A leucine in a loop marks this site on the target, the [ribosomal protein bS18]-alanine N-acetyltransferase of Paraglaciecola. Nearby strands present more hydrophobic side chains, flanked by acidic residues and an arginine. Our 92-residue minibinder meets this surface mainly with its second helix, helped by its first helix and loops.

Target sequence: MHSTEQPGAWSQAVFSDCLIEPYFAYQLVLDGELQGYYIGLQVLDEITLMDIAICSHYQGQGWGKFLLDDFIEQCRGRNGHEVWLEVRESNIPAINLYSSIGFELIEKRKAYYETNVGSEAALVMRLALRGRRSK

Starting binder: GIPLERRTLRFRSKKPQYDLDKGELDRLLEDIAGEYEGVEANAEVDSPYEVRVFVDLAESMLEPVKKAHAETFARKAQKFFDSKGLQFKFQN

Predicted starting complex, target first:
Amino acid sequence: MHSTEQPGAWSQAVFSDCLIEPYFAYQLVLDGELQGYYIGLQVLDEITLMDIAICSHYQGQGWGKFLLDDFIEQCRGRNGHEVWLEVRESNIPAINLYSSIGFELIEKRKAYYETNVGSEAALVMRLALRGRRSK
Amino acid sequence: GIPLERRTLRFRSKKPQYDLDKGELDRLLEDIAGEYEGVEANAEVDSPYEVRVFVDLAESMLEPVKKAHAETFARKAQKFFDSKGLQFKFQN
């Protein structure tokens, strides 16, 4: 379990781990309540972001970036060299967030997700991890 | 042994490739697989235009875990081909 601070009116966020082999997962707890989580899966030096979510009441307040930044630091601590994810092409807010962190589009997989009117493509995105900054 | 499920990764080239050292590729695949219980891998060179990489995964693995392993093998094999100047490309 580790904690970090978010700018704003509240004082402290707490991350706690969930032991779910072969996955790793952390929960974001704000004032004793679960508000978000991420799940990763590591094979060798490659880590897949399997899921990331924040409670709807806190969406649009920077908590998504906060949670994603914590996930990326966890990947570095696990000696990950590359992070991979899949996202619906319609999920523009998530795509913009991933791009802002440095994820790049690698591939589009057509007809990957089912929808009410057919199927939807998935975007495969990658972030290369180059180790921690010196200093 | 553990019951295994096979995933087949296909790599193709537009031009014939004659310099592939299958033994070296098999050793790479076996070294990667050796990091995990219930993972085996090897390759077959079908022609100068095509290589198949077989990834055998424990049936008991969750499907997302099997997918992650297969994708990692595909990427590592692709990097191996690129590092050798071979023009094989992974076929999705």
């Amino acid at each position: 379990m580790h904690s970090t601070e978010q700018p704003g009116a509240w004082s402290q966020a707490v991350f706690s781990d969930c032991l779910i082999e072969p996955y790793f997962a952390y929960q974001l707890v704000l004032d004793g309540e679960l508000q978000g989580y991420y799940i990763g899966l590591q094979v060798l030096d490659e880590i897949t972001l399997m899921d990331i979510a924040i409670c709807s009441h806190y969406q649009g307040q920077g908590w998504g970036k906060f949670l994603l930044d914590d996930f990326i630091e966890q990947c570095r601590g696990r000696n990950g060299h590359e992070v991979w994810l899949e996202v619906r092409e319609s999920n523009i807010p998530a795509i913009n967030l991933y791009s802002s962190i440095g994820f790049e589009l690698i591939e589009k997989r057509k007809a990957y997700y089912e929808t009410n009117v057919g199927s939807e493509a998935a975007l495969v995105m990658r972030l290369a991890l180059r180790g921690r900054r010196s200093k | 042994g553990i019951p295994l499920e096979r995933r087949t990764l296909r790599f193709r080239s537009k031009k014939p490739q004659y310099d592939l050292d299958k033994g070296e590729l098999d050793r790479l695949l076996e070294d990667i697989a050796g990091e995990y219980e219930g993972v085996e891998a090897n390759a077959e060179v079908d022609s100068p235009y095509e290589v198949r990489v077989f990834v055998d995964l424990a049936e008991s693995m969750l499907e997302p875990v099997k997918k992650a392993h297969a994708e990692t093998f595909a990427r590592k094999a692709q990097k191996f081909f690129d590092s050798k100047g071979l023009q094989f490309k992974f076929q999705n």

All structures and binding outcomes here come from computation, and none is measured. Each mutant is made from, and compared with, the best design so far, called the parent. Replacements are always in the binder.

## Mutant 1: Asp31Ser and Leu62Glu

Asp31, in the first helix, has no stable contact with the target, while Leu62, in a loop, rests against target Tyr23. Next to the parent, this mutant is predicted to bind better. Ser31 makes no stable contact either, but Glu62 forms a hydrogen bond with Tyr23. That bond is a plausible source of the gain, although the two replacements are not separated. Both are carried forward.

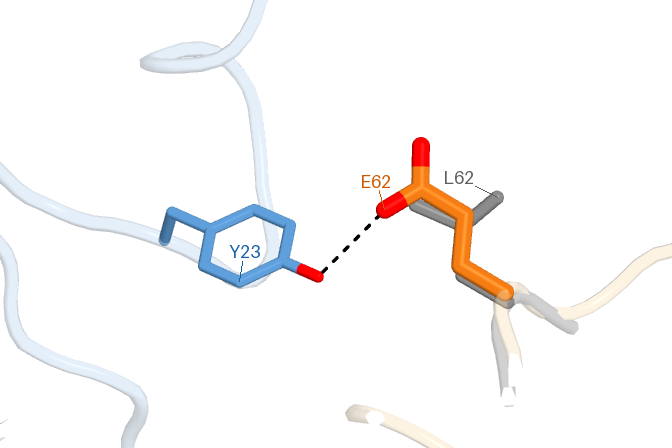
Leu62Glu beside target Tyr23, with the old side chain gray, the new one orange and target residues blue. The close-ups each come from a single predicted structure, whose polar contacts are dashed; the text counts only contacts that most of the models share.

## Mutant 2: Tyr36His

Tyr36, in a binder loop, lies against target Val43 and Leu44 and hydrogen-bonds to the Leu44 backbone. Following Tyr36His, the binder is expected to bind less tightly. His36 keeps no lasting contact, and binder Glu35 loses its hold on Leu44. The shorter ring probably cannot reach as tyrosine does. The parent stays.

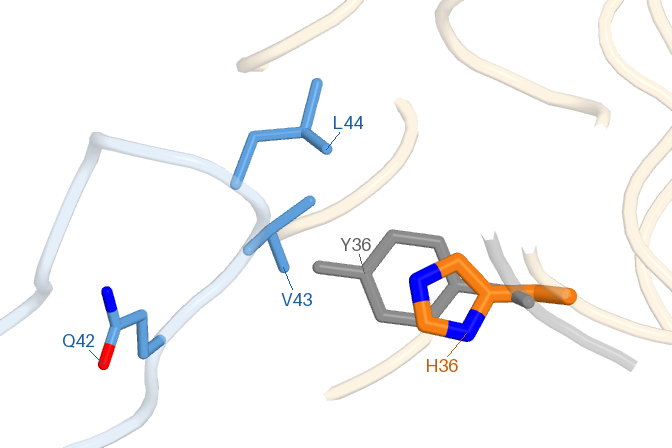
Tyr36His with target Gln42, Val43 and Leu44.

## Mutant 3: Glu62Met

Glu62 supplies the loop's hydrogen bond to target Tyr23. With methionine here, the binder underperforms the parent in the prediction. Met62 leans on Tyr23 much as leucine did, which suggests that a polar partner suits this tyrosine better than hydrophobic contact alone. Glu62 is kept.

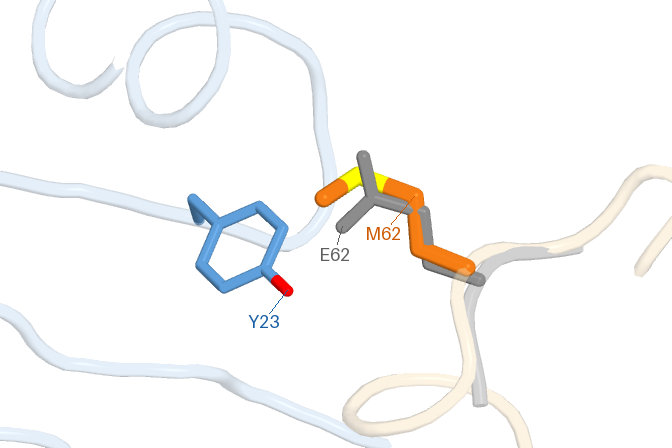
Glu62Met beside target Tyr23.

## Mutant 4: Lys67Gln

Lys67, in the second helix, forms a salt bridge with target Glu86 and a hydrogen bond with Tyr112, while lying near the like-charged Arg109. The computed verdict on Lys67Gln is reduced binding. Gln67 finds no stable partner, so the lysine's attractions apparently outweigh any repulsion from Arg109. Lys67 remains.

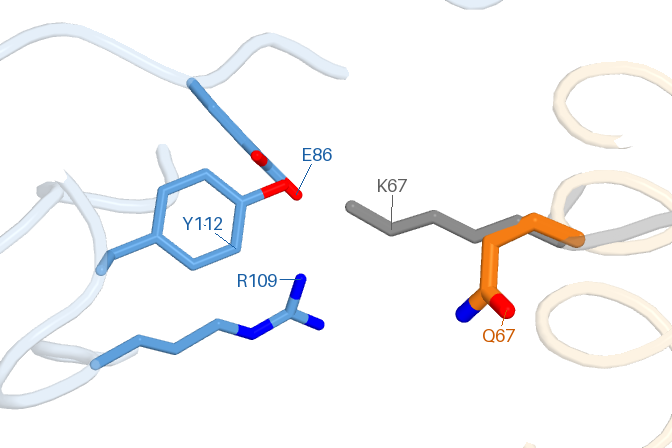
Lys67Gln with target Glu86, Arg109 and Tyr112.

## Mutant 5: Thr72Ile

Thr72, in the second helix, contacts target Val43 and Glu46 and hydrogen-bonds to the latter. Compared with the parent, the Thr72Ile mutant is predicted to bind far worse. No reliable bound structure emerges, so we cannot inspect new contacts. Isoleucine keeps threonine's branching but adds bulk and lacks the hydroxyl, and either difference could matter beside a carboxylate. The parent stands.

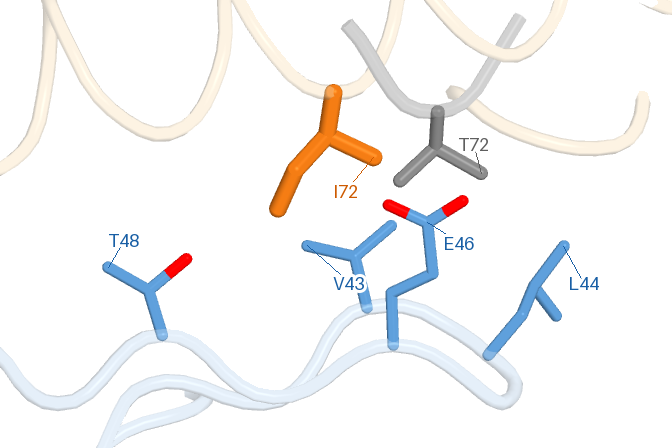
Thr72Ile with target Val43, Leu44, Glu46 and Thr48.

## Mutant 6: Glu35Gln

Glu35, in the first helix, rests on target Leu44. After Glu35Gln, the binder is expected to bind about as tightly as the parent. Gln35 only grazes Leu44, while binder Thr72 gains contact with it. The charge at position 35 seems to matter little. The replacement is not carried forward.

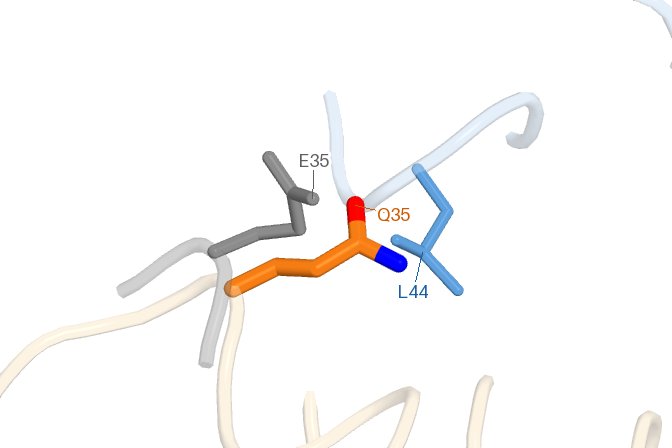
Glu35Gln beside target Leu44.

## Mutant 7: Tyr36Val and Ala68Tyr

Tyr36 holds target Val43 and Leu44, and Ala68, in the second helix, sits against target Leu41. This mutant falls far short of the parent in the prediction, and it cannot be placed on the target with confidence. Valine may leave a gap and tyrosine may crowd the space alanine fills, but the pair does not tell us how much each costs. Neither is kept.

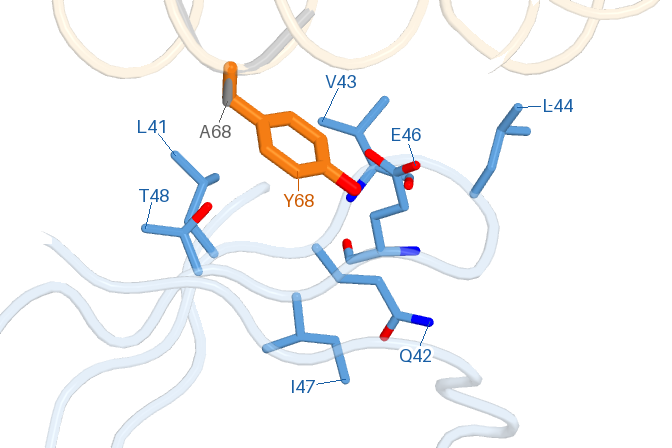
Ala68Tyr, laid onto the parent's pose, with target residues including Leu41, Val43 and Thr48.

## Mutant 8: Glu71Arg

Glu71, in the second helix, forms a salt bridge with target Arg109 and lies near the like-charged Glu86. The computed verdict on Glu71Arg is greatly reduced binding. Arg71 pairs with Glu86 but now brings a positive charge close to Arg109, and binder Lys67 loses its bonds to Glu86 and Tyr112. The arginine appears to displace the lysine, so a new salt bridge need not be a net gain. Glu71 stays.

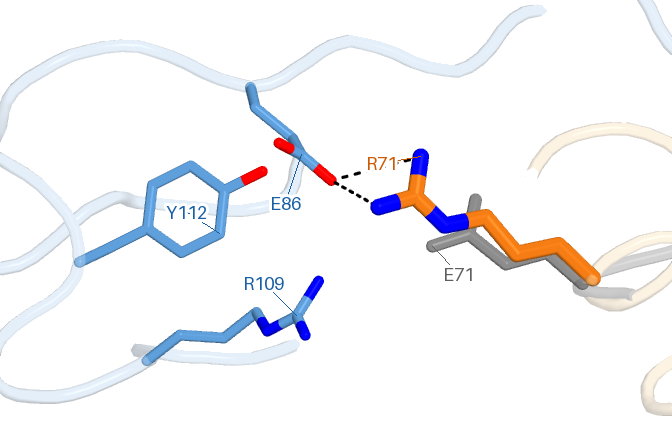
Glu71Arg with target Glu86, Arg109 and Tyr112.

## Mutant 9: Glu62Lys and Ala68Glu

Glu62 hydrogen-bonds to target Tyr23, and Ala68 touches target Leu41. Set against the parent, this mutant is predicted to bind much worse, with no dependable bound structure. Lysine cannot accept a hydrogen bond as glutamate can, and Glu68 would press a larger, charged group against a hydrophobic residue. Either could be responsible, and both are dropped.

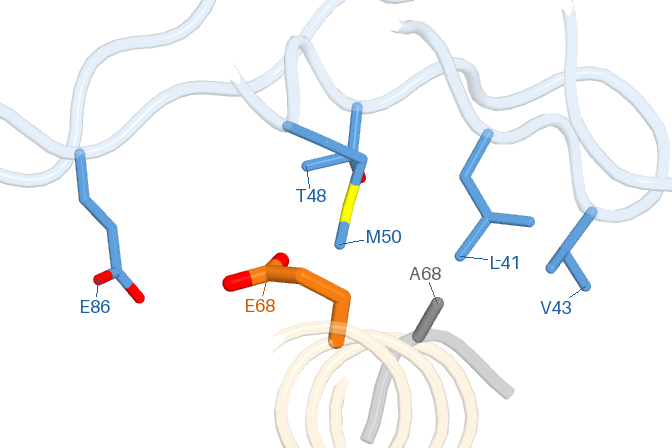
Ala68Glu with target Leu41, Val43, Thr48, Met50 and Glu86.

## Mutant 10: Pro64Phe and His69Phe

Both positions lie in the second helix, where Pro64 brushes target Tyr23, Leu41 and Met50, and His69 rests on target Val43. Following these replacements, the binder is expected to bind far less tightly. Phe64 reaches Met50 and Phe69 still meets Val43, but binder Tyr36 loses Val43 and binder Val65 loses Leu41. Together the rings seem to disturb the existing fit. The parent is retained.

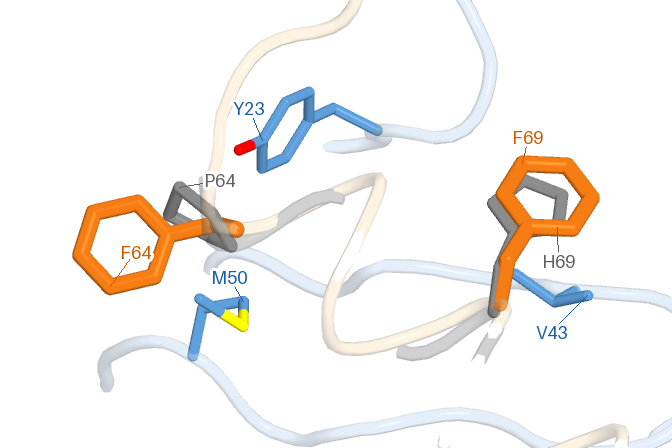
Pro64Phe and His69Phe with target Tyr23, Val43 and Met50.

## Mutant 11: Ile32Gln

Ile32, in the first helix, lies against target Leu44. With Ile32Gln, the binder outperforms the parent in the prediction. Gln32 still touches Leu44, and binder Thr72 now does too. Glutamine's methylene groups can pack while its amide faces water, and the fit may shift favorably. That explanation is tentative, since Glu35Gln gives Thr72 the same contact without a gain. This mutant becomes the parent.

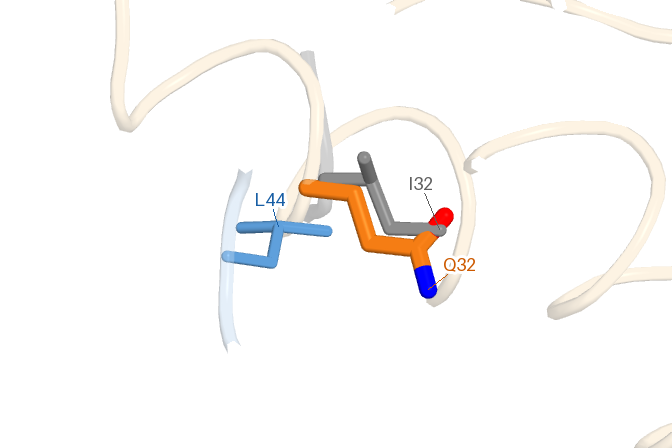
Ile32Gln beside target Leu44.

## Mutant 12: Phe73Val

Phe73, in the second helix, has no lasting contact with the target. The computed verdict on Phe73Val is improved binding. Val73 has no such contact either, so the interface does not explain the result, though a change in the binder's own packing might. Val73 is carried forward.

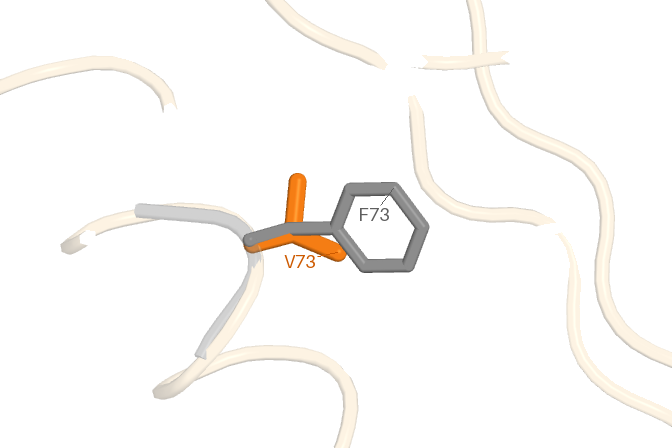
Phe73Val, with no target residue close enough to be drawn.

## Mutant 13: Arg75Val

Arg75, in the second helix, forms a salt bridge with target Glu46 and lies against Trp84. Beside the parent, the Arg75Val mutant is predicted to bind far worse, and its position on the target is uncertain. Arginine offers both a charge and a long side chain that can cover an aromatic ring, and short, neutral valine presumably fills neither role. Arg75 stays.

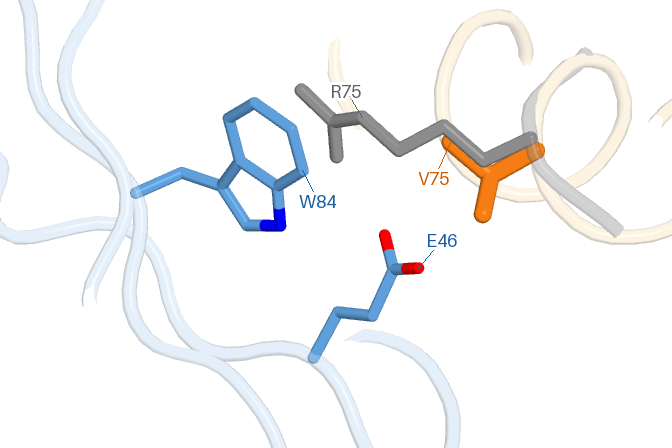
Arg75Val, laid onto the parent's pose, with target Glu46 and Trp84.

## Mutant 14: Pro64Ser and Thr72Tyr

Pro64 lightly touches target Tyr23, Leu41 and Met50. Thr72 contacts target Val43, Leu44 and Glu46, with its hydrogen bond to Glu46. With both replaced, the binder is expected to bind much less tightly. Ser64 makes the same faint contacts, while Tyr72 keeps the packing but hydrogen-bonds to Asp45 instead. Losing the bond to Glu46 may be the cost, although a role for Ser64 cannot be excluded. Neither is adopted.

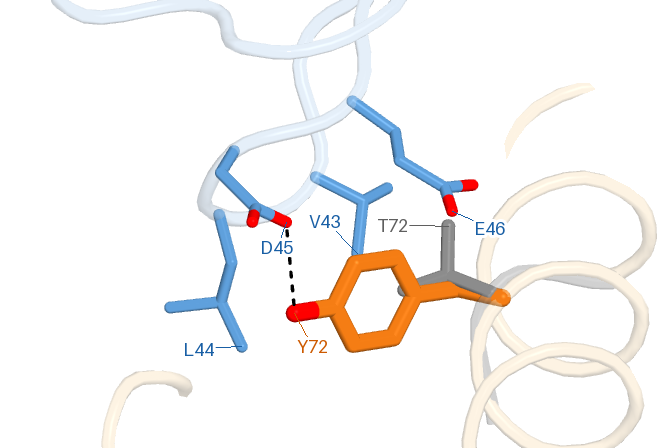
Thr72Tyr with target Val43, Leu44, Asp45 and Glu46.

## Mutant 15: Tyr36Phe and Lys79Met

Tyr36 covers target Val43 and Leu44 and bonds to the Leu44 backbone, while Lys79, in the second helix, pairs with target Glu82. In the prediction, this mutant underperforms the parent. Phe36 keeps the packing but, lacking a hydroxyl, loses the hydrogen bond, and Met79 has no stable contact. Either polar interaction, or both, could account for the loss. The parent is unchanged.

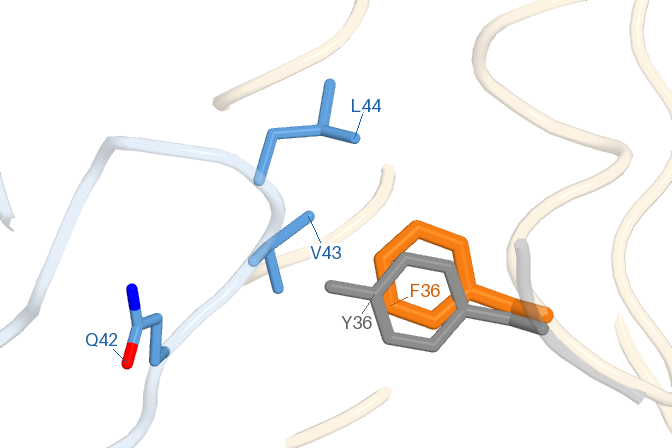
Tyr36Phe with target Gln42, Val43 and Leu44.

## Mutant 16: Thr72Met

Thr72 sits among target Val43, Leu44 and Glu46, donating its hydrogen bond to Glu46. The computed verdict on Thr72Met is sharply reduced binding. Met72 touches the same residues, and binder Pro64 even gains contact with target Met50, but the hydrogen bond is gone. Taken with isoleucine and tyrosine, this suggests a need for a small side chain whose hydroxyl meets Glu46. Thr72 is kept.

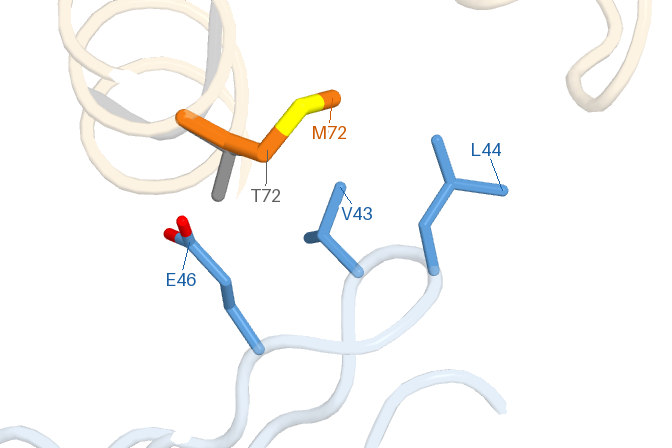
Thr72Met with target Val43, Leu44 and Glu46.

## Mutant 17: His69Asp

His69 rests its ring on target Val43. Next to the parent, the His69Asp mutant is predicted to bind far worse, and no trustworthy complex emerges. Aspartate offers little surface for packing and brings negative charge to an already acidic site, both likely drawbacks. His69 remains.

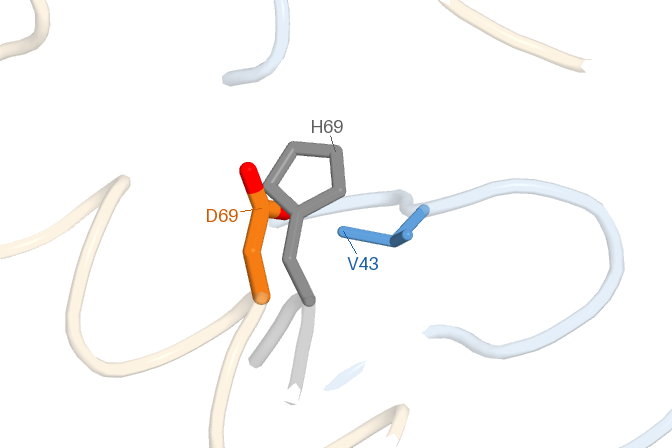
His69Asp beside target Val43.

## Mutant 18: Tyr36Val

Tyr36, with its packing on target Val43 and Leu44 and its backbone hydrogen bond, now changes to valine with Ala68 intact. The binder is expected to bind far less tightly. Val36 makes no stable contact, probably because it is too short. Since this replacement alone causes a large loss, mutant 7 cannot establish that Ala68Tyr is harmful. Tyr36 stays.

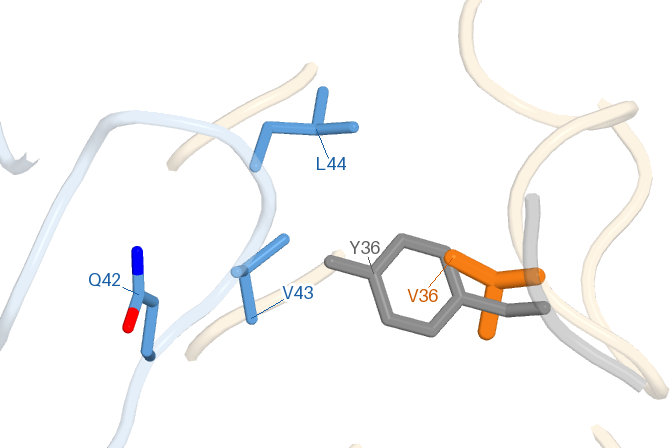
Tyr36Val with target Gln42, Val43 and Leu44.

## What this target wants

The best design is mutant 12, carrying Asp31Ser, Ile32Gln, Leu62Glu and Phe73Val. It is predicted to bind far better than the starting binder, and its modelled interface is confident.

Final binder: GIPLERRTLRFRSKKPQYDLDKGELDRLLESQAGEYEGVEANAEVDSPYEVRVFVDLAESMEEPVKKAHAETVARKAQKFFDSKGLQFKFQN

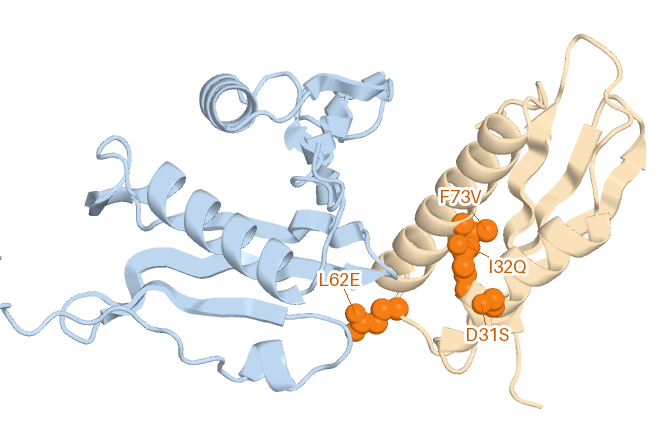
The final complex, with the target pale blue, the binder pale orange and side chains that differ from the start as orange spheres.

The predictions favor close packing on target Leu41, Val43 and Leu44, secured by well-placed polar groups. On the binder, that means a long aromatic side chain with a hydroxyl at 36, a small hydroxyl-bearing one at 72 for target Glu46, and histidine at 69 against target Val43. Glutamate is preferred at 62 for target Tyr23, and glutamine at 32. Val65 and Ala68 complete the packing, though neither is varied alone.

The predictions also favor matched charges: Lys67 for target Glu86, Glu71 for target Arg109, and Arg75 for target Glu46 and Trp84. Binder Lys76 and Lys79 pair with target Asp45 and Glu82, but their separate contributions are untested. Away from the contacts, valine is favored over phenylalanine at 73.

The changes to avoid, by these predictions, are shortening Tyr36 or Arg75, enlarging Thr72, neutralizing Lys67, reversing the charge at 71, placing an acid at 69, and putting phenylalanines at 64 and 69 together.